User: The target is a response regulatory domain-containing protein from Pseudomonadota.

Target sequence: MMSPKKKILVIDDDEAVFGFLHIKIGYLYELVTTTEPELALDLAVSEAPDLVLCDIDMPGKSGGDLAVEFLECEALRHIPFAYLTSFVSPQEVRDLRGNVGGRRGLAKTTQAPEMIQIIEQLLH

Starting minibinder: QSLFGKLSPAQKEVILDIFKKKNPALIDSLLQDFAGDPKLFGRGMEDAVRKSKYFSEAEKERLIAAIKEAFQ

In silico complex, binder last:
């Protein structure tokens, strides 16, 4: 039996993003998903993901709000947290040295090889 | 330029049926990753549909059949 895949919690109000990500990287990672940011902390506690990818601009509770909540929770603050965004291209993220909105970012349109490299960097 | 625009009508319908509301840049990025290999792309979509918690079991059966027909 192969070792379990690394687990990524994906938070985005658009469920189409989950299908998109599953097709790009689902063969390498287990994706745990929610369209409801208010459920994110409970899911993170129960699922114990190795990485959180969170959309920035969601109705109600923003990705920035969640980033603060994760940092303030002792059980969760060790988990890498990065933004997954449609606001910038992969080149714009690289121009920003990977920093989007004050945190590590990943463009949704990033081609799979680069996306995997960034995720692997975040997991280490 | 759009890789989506070069697909057959049947292939476009399957993609739109799965992704519902479309961001063309996301769809083109996905198609670029598969380098125009319709069999590999189709298998990826089938797996994503099977694992989705956002489709009913009846929708999954219909979508998987449509993928197989359009992207063999």
């Amino acid at each position: 039996m192969m070792s379990p895949k690394k687990k990524i919690l994906v938070i985005d109000d658009d469920e189409a993003v989950f299908g998109f990500l599953h097709i790009k990287i689902g063969y390498l990672y287990e994706l745990v998903t929610t369209t409801e940011p208010e459920l994110a902390l409970d899911l993170a506690v129960s699922e114990a993901p190795d990485l959180v990818l969170c959309d920035i601009d969601m109705p109600g509770k923003s990705g920035g709000d969640l980033a603060v909540e994760f940092l303030e929770c002792e059980a969760l603050r060790h988990i890498p947290f990065a933004y997954l965004t449609s606001f910038v291209s992969p080149q714009e993220v690289r121009d920003l040295r990977g920093n989007v909105g004050g945190r590590r970012g990943l463009a949704k349109t990033t081609q799979a090889p680069e996306m995997i490299q960034i995720i692997e960097q975040l997991l280490h | 330029q759009s890789l989506f625009g070069k697909l057959s009508p049947a292939q476009k319908e399957v993609i739109l049926d799965i992704f519902k509301k479309k961001n063309p840049a996301l769809i083109d990025s996905l198609l670029q990753d598969f380098a125009g290999d319709p069999k590999l792309f189709g298998r990826g979509m089938e797996d994503a549909v099977r694992k989705s918690k956002y489709f009913s079991e009846a929708e999954k059966e219909r979508l998987i059949a449509a993928i197989k027909e359009a992207f063999q």

Expert: All the structures and binding changes discussed here are a computational model's predictions, not experimental observations.

User: What does L26M do in the binder's second helix?

Expert: Predicted binding is improved, and this becomes the working design. Leu26 lies against the target's Phe20, Lys108 and Thr109. Methionine keeps Phe20 and Lys108 but trades Thr109 for Val17, so its longer, flexible side chain may fit this hydrophobic patch better.

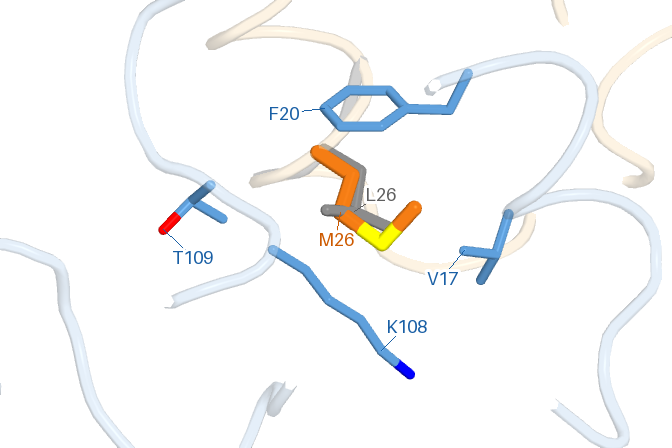
L26M beside the target's Val17, Phe20, Lys108 and Thr109, with the old side chain gray, the new one orange and target residues blue. In every panel, a dashed line is a polar contact in that particular model; the text follows the consensus of the predictions, so the two can differ.

User: What about L30E, one turn along?

Expert: It is predicted to be very harmful. Leu30 rests on the target's Phe20, Ile23 and Lys24, whereas the glutamate variant cannot be placed reliably. Burying a charge against phenylalanine and isoleucine is probably costly, even with a lysine nearby.

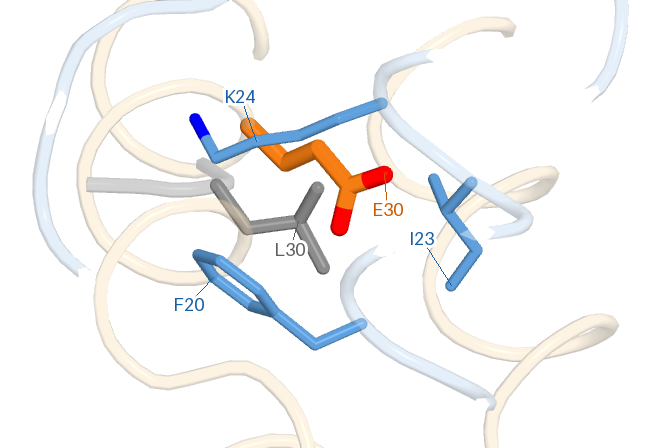
L30E overlaid on the earlier design's pose, with the target's Phe20, Ile23 and Lys24.

User: How does F19H+A25M+S29G+M45R fare?

Expert: It is far inferior by the score, with no dependable binding arrangement. Binder Phe19 covers the target's Ala16, Gly19, Phe20 and Ile23, while Ser29 hydrogen-bonds to its Lys24, Gln111 and Thr109 backbone. Binder Ala25 and Met45 only graze the target. Losing the phenyl ring or the serine hydroxyl could matter, but the trial isolates neither.

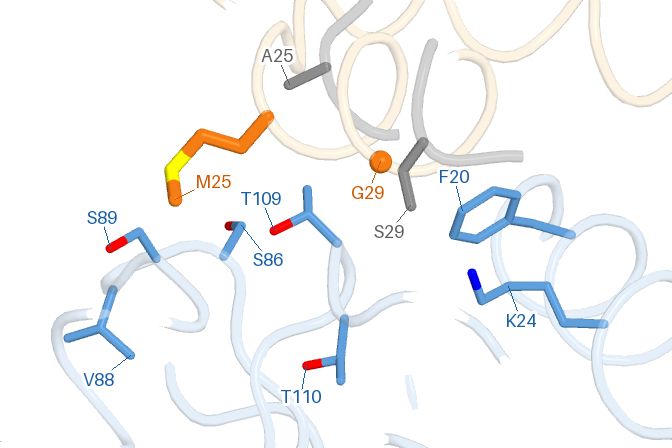
S29G and A25M, with target residues including Phe20, Lys24, Thr109 and Thr110.

User: And F19Y alone, in the first helix?

Expert: Predicted binding is weaker. Tyrosine retains the target's Ala16 and Phe20 but loses Gly19 and Ile23, perhaps because its hydroxyl displaces the ring on this nonpolar surface. Binder Lys21 gains a salt bridge to target Asp13, which evidently does not compensate.

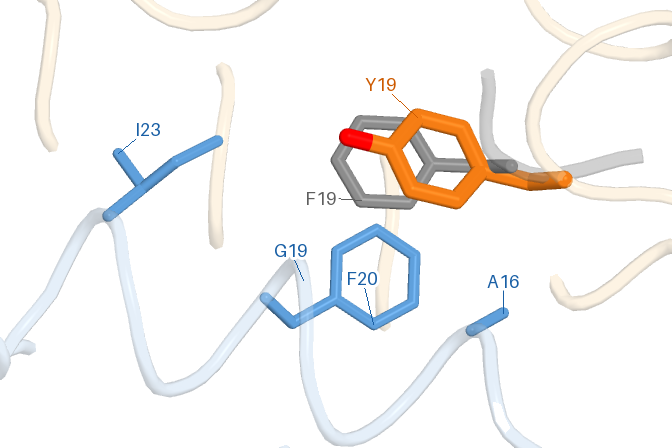
F19Y with the target's Ala16, Gly19, Phe20 and Ile23.

User: What happens with D33G in the second helix?

Expert: It underperforms badly in silico. Asp33 forms a salt bridge with the target's Lys24, touches Gln111 and Ala112, and hydrogen-bonds to the Ala112 backbone. The glycine variant has no trustworthy placement, which suggests that the carboxylate is an anchor, though glycine may also loosen the helix.

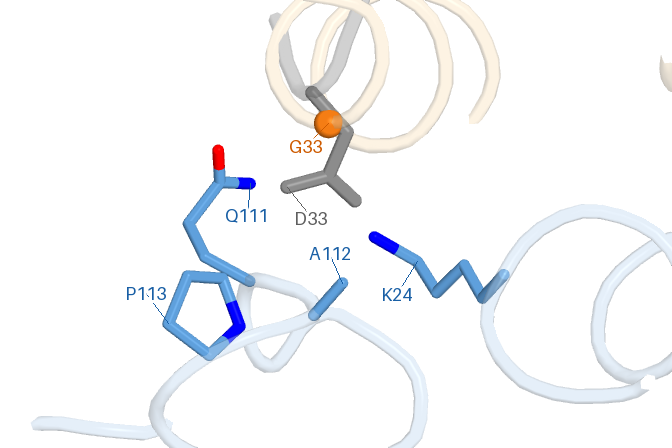
D33G overlaid on the earlier design's pose, with the target's Lys24, Gln111, Ala112 and Pro113.

User: What does Y54M do in the loop after the third helix?

Expert: It reduces predicted binding. Tyr54 lies across the target's Glu15, Phe18 and Thr35 and hydrogen-bonds to Thr33. Methionine reaches only Glu15, and binder Lys53 loses its hydrogen bond to the Thr33 backbone. The broad ring and its hydroxyl seem to hold this loop in place.

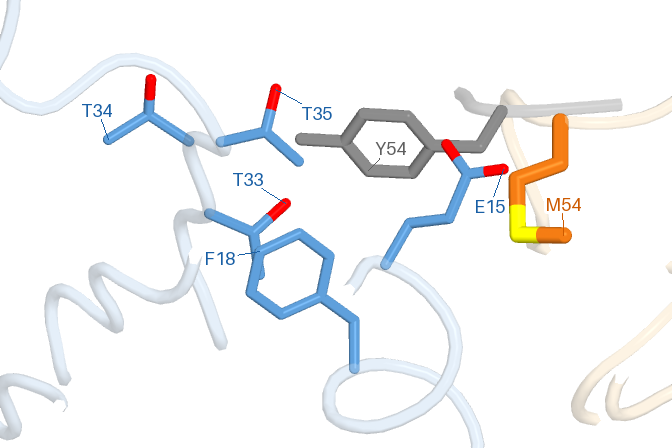
Y54M with the target's Glu15, Phe18, Thr33 and Thr35.

User: And Y54H?

Expert: This too is inferior by the score. Histidine hydrogen-bonds to the target's Glu15 but misses Phe18, Thr33 and Thr35, and the bond from binder Lys53 again disappears. A smaller ring apparently cannot span the site.

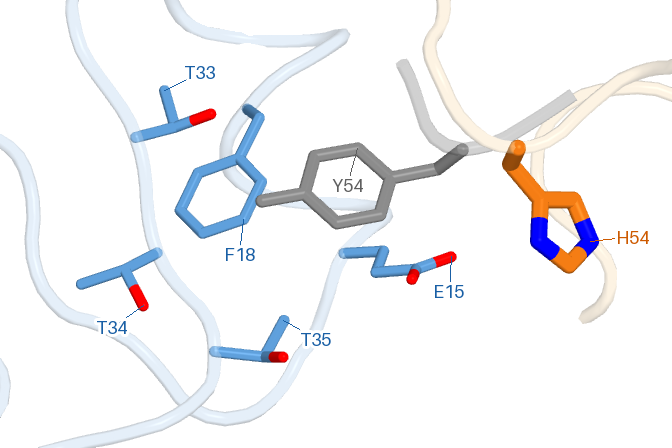
Y54H with the target's Glu15, Phe18, Thr33 and Thr35.

User: How about Y54D?

Expert: The change is predicted to be harmful. Aspartate gives up the same contacts and puts a negative charge beside the target's Glu15. Repulsion may contribute, but the loss of tyrosine's reach is what these substitutions share, so the working design keeps Tyr54.

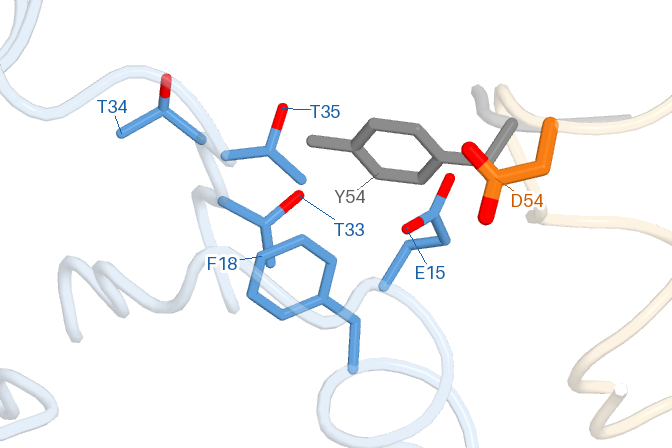
Y54D with the target's Glu15, Phe18, Thr33 and Thr35.

User: What comes of K51R in the third helix?

Expert: Predicted binding is much weaker. Lys51 leans against the target's His22, and with arginine the model finds no convincing complex. The bulkier guanidinium group may be hard to accommodate, but the contacts do not explain so large an effect.

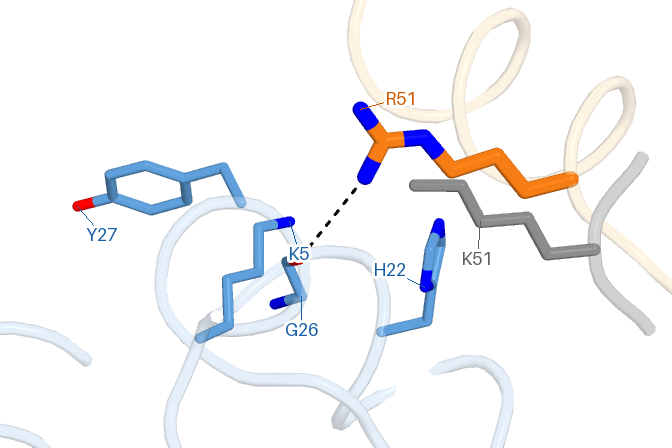
K51R with the target's Lys5, His22, Gly26 and Tyr27.

User: What about L30D+Q32L+D33H+A48V?

Expert: The combination is predicted to be very harmful, and its position on the target is uncertain. It replaces both the hydrophobic Leu30 and the salt-bridging Asp33 of the binder. It also enlarges binder Ala48, which sits against target His22 and Ile23, and removes binder Gln32, which brushes target Gln111. Earlier trials cast suspicion on positions 30 and 33, but the blame cannot be divided here.

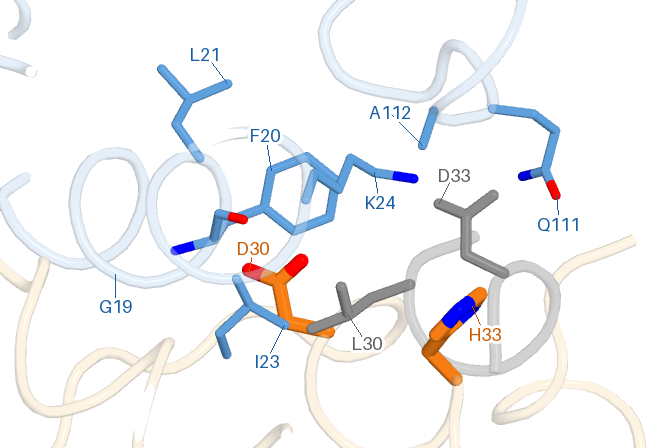
D33H and L30D overlaid on the earlier design's pose, with target residues including Phe20, Ile23, Lys24 and Ala112.

User: What does K22L do in the loop between the first two helices?

Expert: It outperforms the working design in silico and takes its place. Lys22 makes a salt bridge with the target's Asp14, whereas leucine settles against Ala16, Val17 and Phe20. Binder Met26 loses its Val17 contact as this happens. Covering that nonpolar patch appears to be worth more than the ion pair.

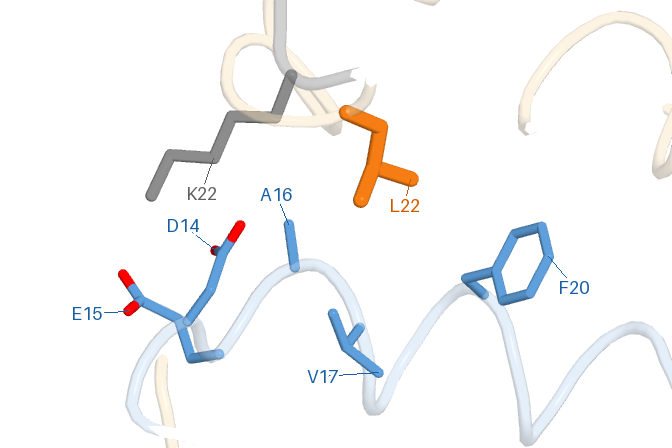
K22L with the target's Asp14, Ala16, Val17 and Phe20.

User: And L30Q?

Expert: Predicted binding is sharply reduced, and no reliable pose emerges to replace leucine's fit against the target's Phe20, Ile23 and Lys24. Glutamine is neutral yet fares poorly like glutamate, so the problem is probably polarity or lost leucine shape, rather than charge alone.

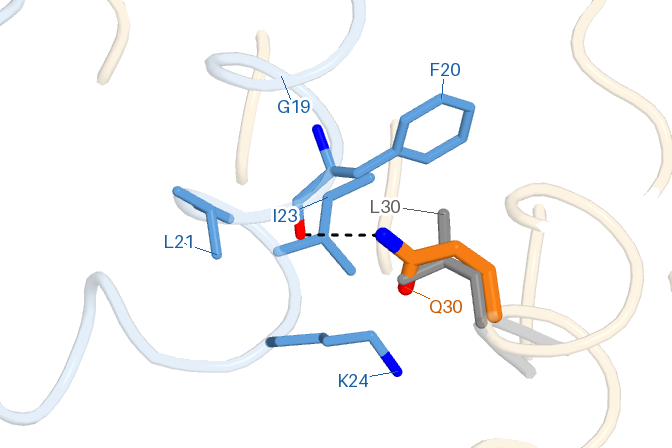
L30Q with target residues including Phe20, Ile23 and Lys24.

User: What happens with L22A?

Expert: It underperforms in silico. Alanine has no lasting contact with the target where leucine reaches Ala16, Val17 and Phe20, although binder Phe19 picks up Ala16. This supports the idea that leucine helps by filling the patch, beyond simply removing a charge.

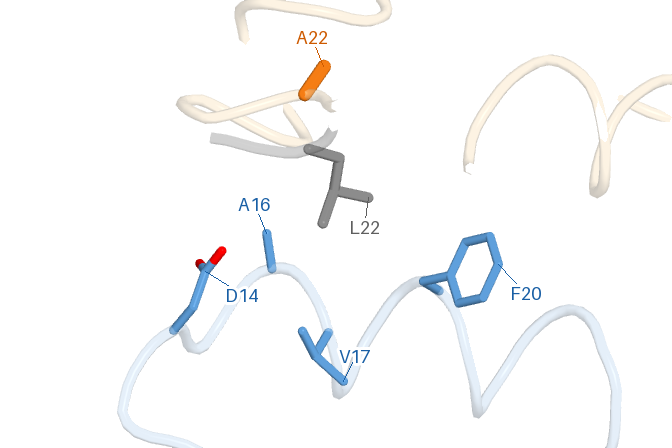
L22A with the target's Asp14, Ala16, Val17 and Phe20.

User: How does F34W fare in the second helix?

Expert: It is far inferior by the score. Both rings touch the target's Ile23, and binder Tyr54 loses its hydrogen bond to target Thr33. The larger indole might shift the binder, but these contacts hardly account for the size of the drop.

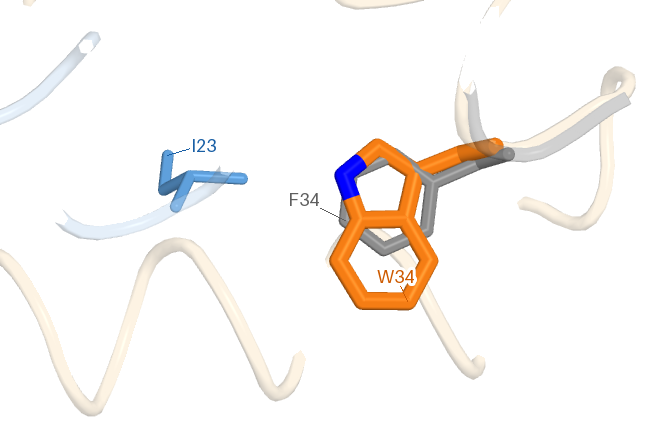
F34W with the target's Ile23.

User: What about G44L in the third helix?

Expert: Predicted binding is stronger, so Leu44 joins the working design. Glycine scarcely reaches the target's Ile23, while leucine nestles against it. Binder Phe41 also gains contact with Ile23 and binder Phe34 with target Lys24, though binder Ala48 leaves target Gly19. Leucine probably fills a gap, and it may steady the helix too.

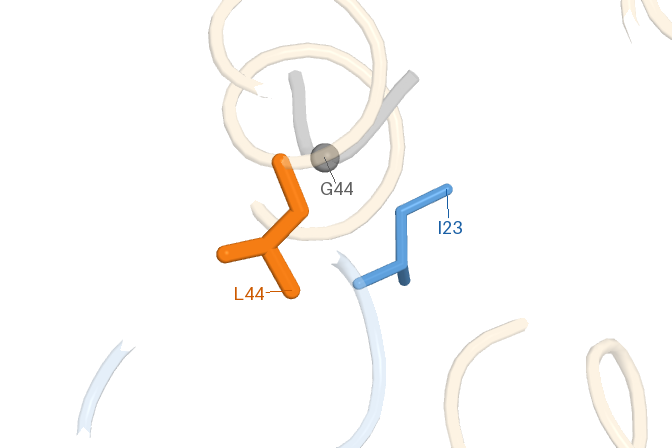
G44L with the target's Ile23.

User: What does K20G+D28E+F41L+F55Y do?

Expert: The set is superior by the score and is carried forward whole. Binder positions 20, 28 and 55 make no sustained target contact before or after, and Leu41 touches target Ile23 less than Phe41 does. Binder Tyr54 gains a hydrogen bond to the target's Thr33 backbone, while binder Leu30 and Phe34 lose target Lys24, and binder Lys51 eases away from target His22. These shifts do not clearly explain the gain, and no single change can be credited.

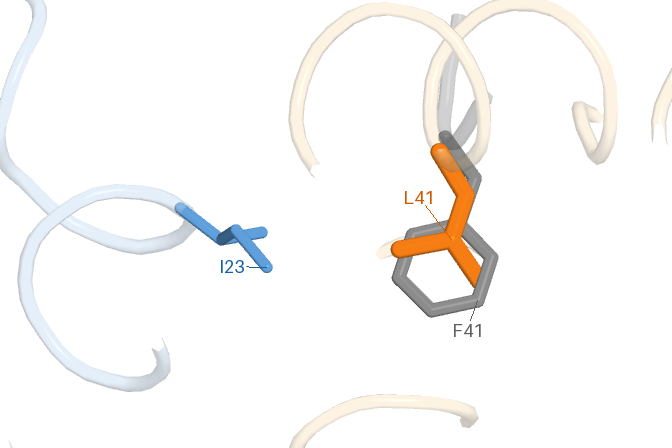
F41L with the target's Ile23.

User: And D33H by itself?

Expert: It is predicted to be very harmful. Histidine still touches the target's Ala112 but loses the Lys24 salt bridge, the Gln111 contact and the hydrogen bond to the Ala112 backbone. Binder Ser29 also loses its bonds to target Gln111. Together with the glycine result, this points to a need for the carboxylate.

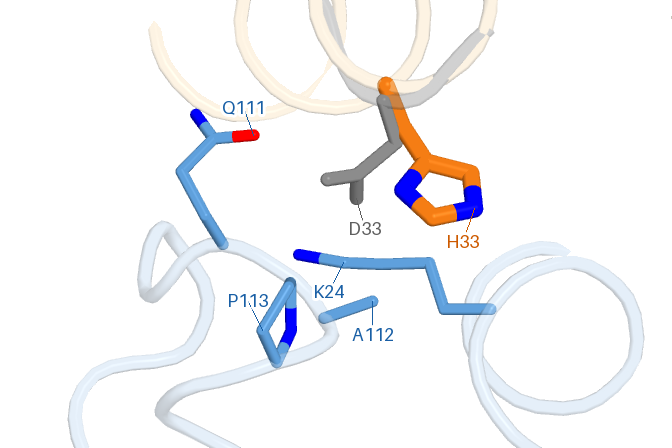
D33H with the target's Lys24, Gln111, Ala112 and Pro113.

User: What about K51I?

Expert: Predicted binding is essentially unchanged, and the working design keeps Lys51. Isoleucine sits more fully against the target's His22, while binder Ser29 and Gln32 lose hydrogen bonds to target Gln111. These effects may offset each other, and a positive charge seems dispensable here.

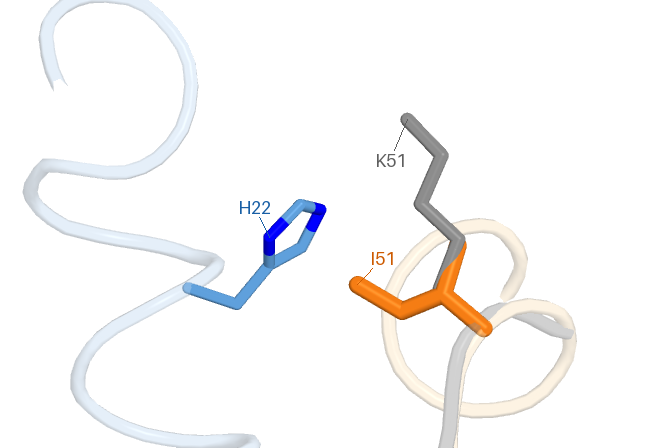
K51I with the target's His22.

User: Which design is best overall, and what does this target want?

Expert: The best carries K20G+K22L+L26M+D28E+F41L+G44L+F55Y. It is far superior to the start by the score, and its interface is predicted with confidence.

Final sequence: QSLFGKLSPAQKEVILDIFGKLNPAMIESLLQDFAGDPKLLGRLMEDAVRKSKYYSEAEKERLIAAIKEAFQ

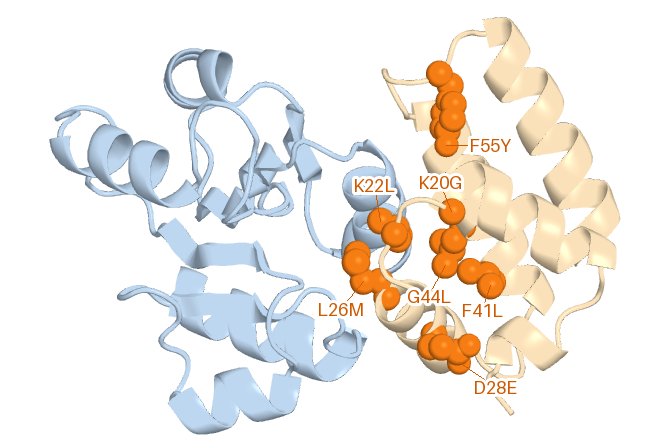
The final complex, with the target pale blue, the binder pale orange and side chains that differ from the start as orange spheres.

The predictions favor hydrophobic coverage of the target helix bearing Ala16, Val17, Phe20 and Ile23. On the binder, that means phenylalanine at 19 and 34, leucine at 22, 30 and 44, and methionine at 26. Binder Met45 and Ala48 also contact this helix, though neither is tested alone.

Around that core, the predictions favor specific polar partners. Binder Asp33 pairs with target Lys24 and the Ala112 backbone, next to the hydrogen bonds made by binder Ser29. Binder Tyr54 supplies a large ring for target Glu15, Phe18 and Thr35, and a hydroxyl for Thr33.

The changes to avoid on the binder, according to the predictions, are polar residues at 30, shrinking Leu22 to alanine, and giving up Asp33 or Tyr54. Similar chemistry is no guarantee either, since tyrosine at 19, tryptophan at 34 and arginine at 51 all reduce predicted binding.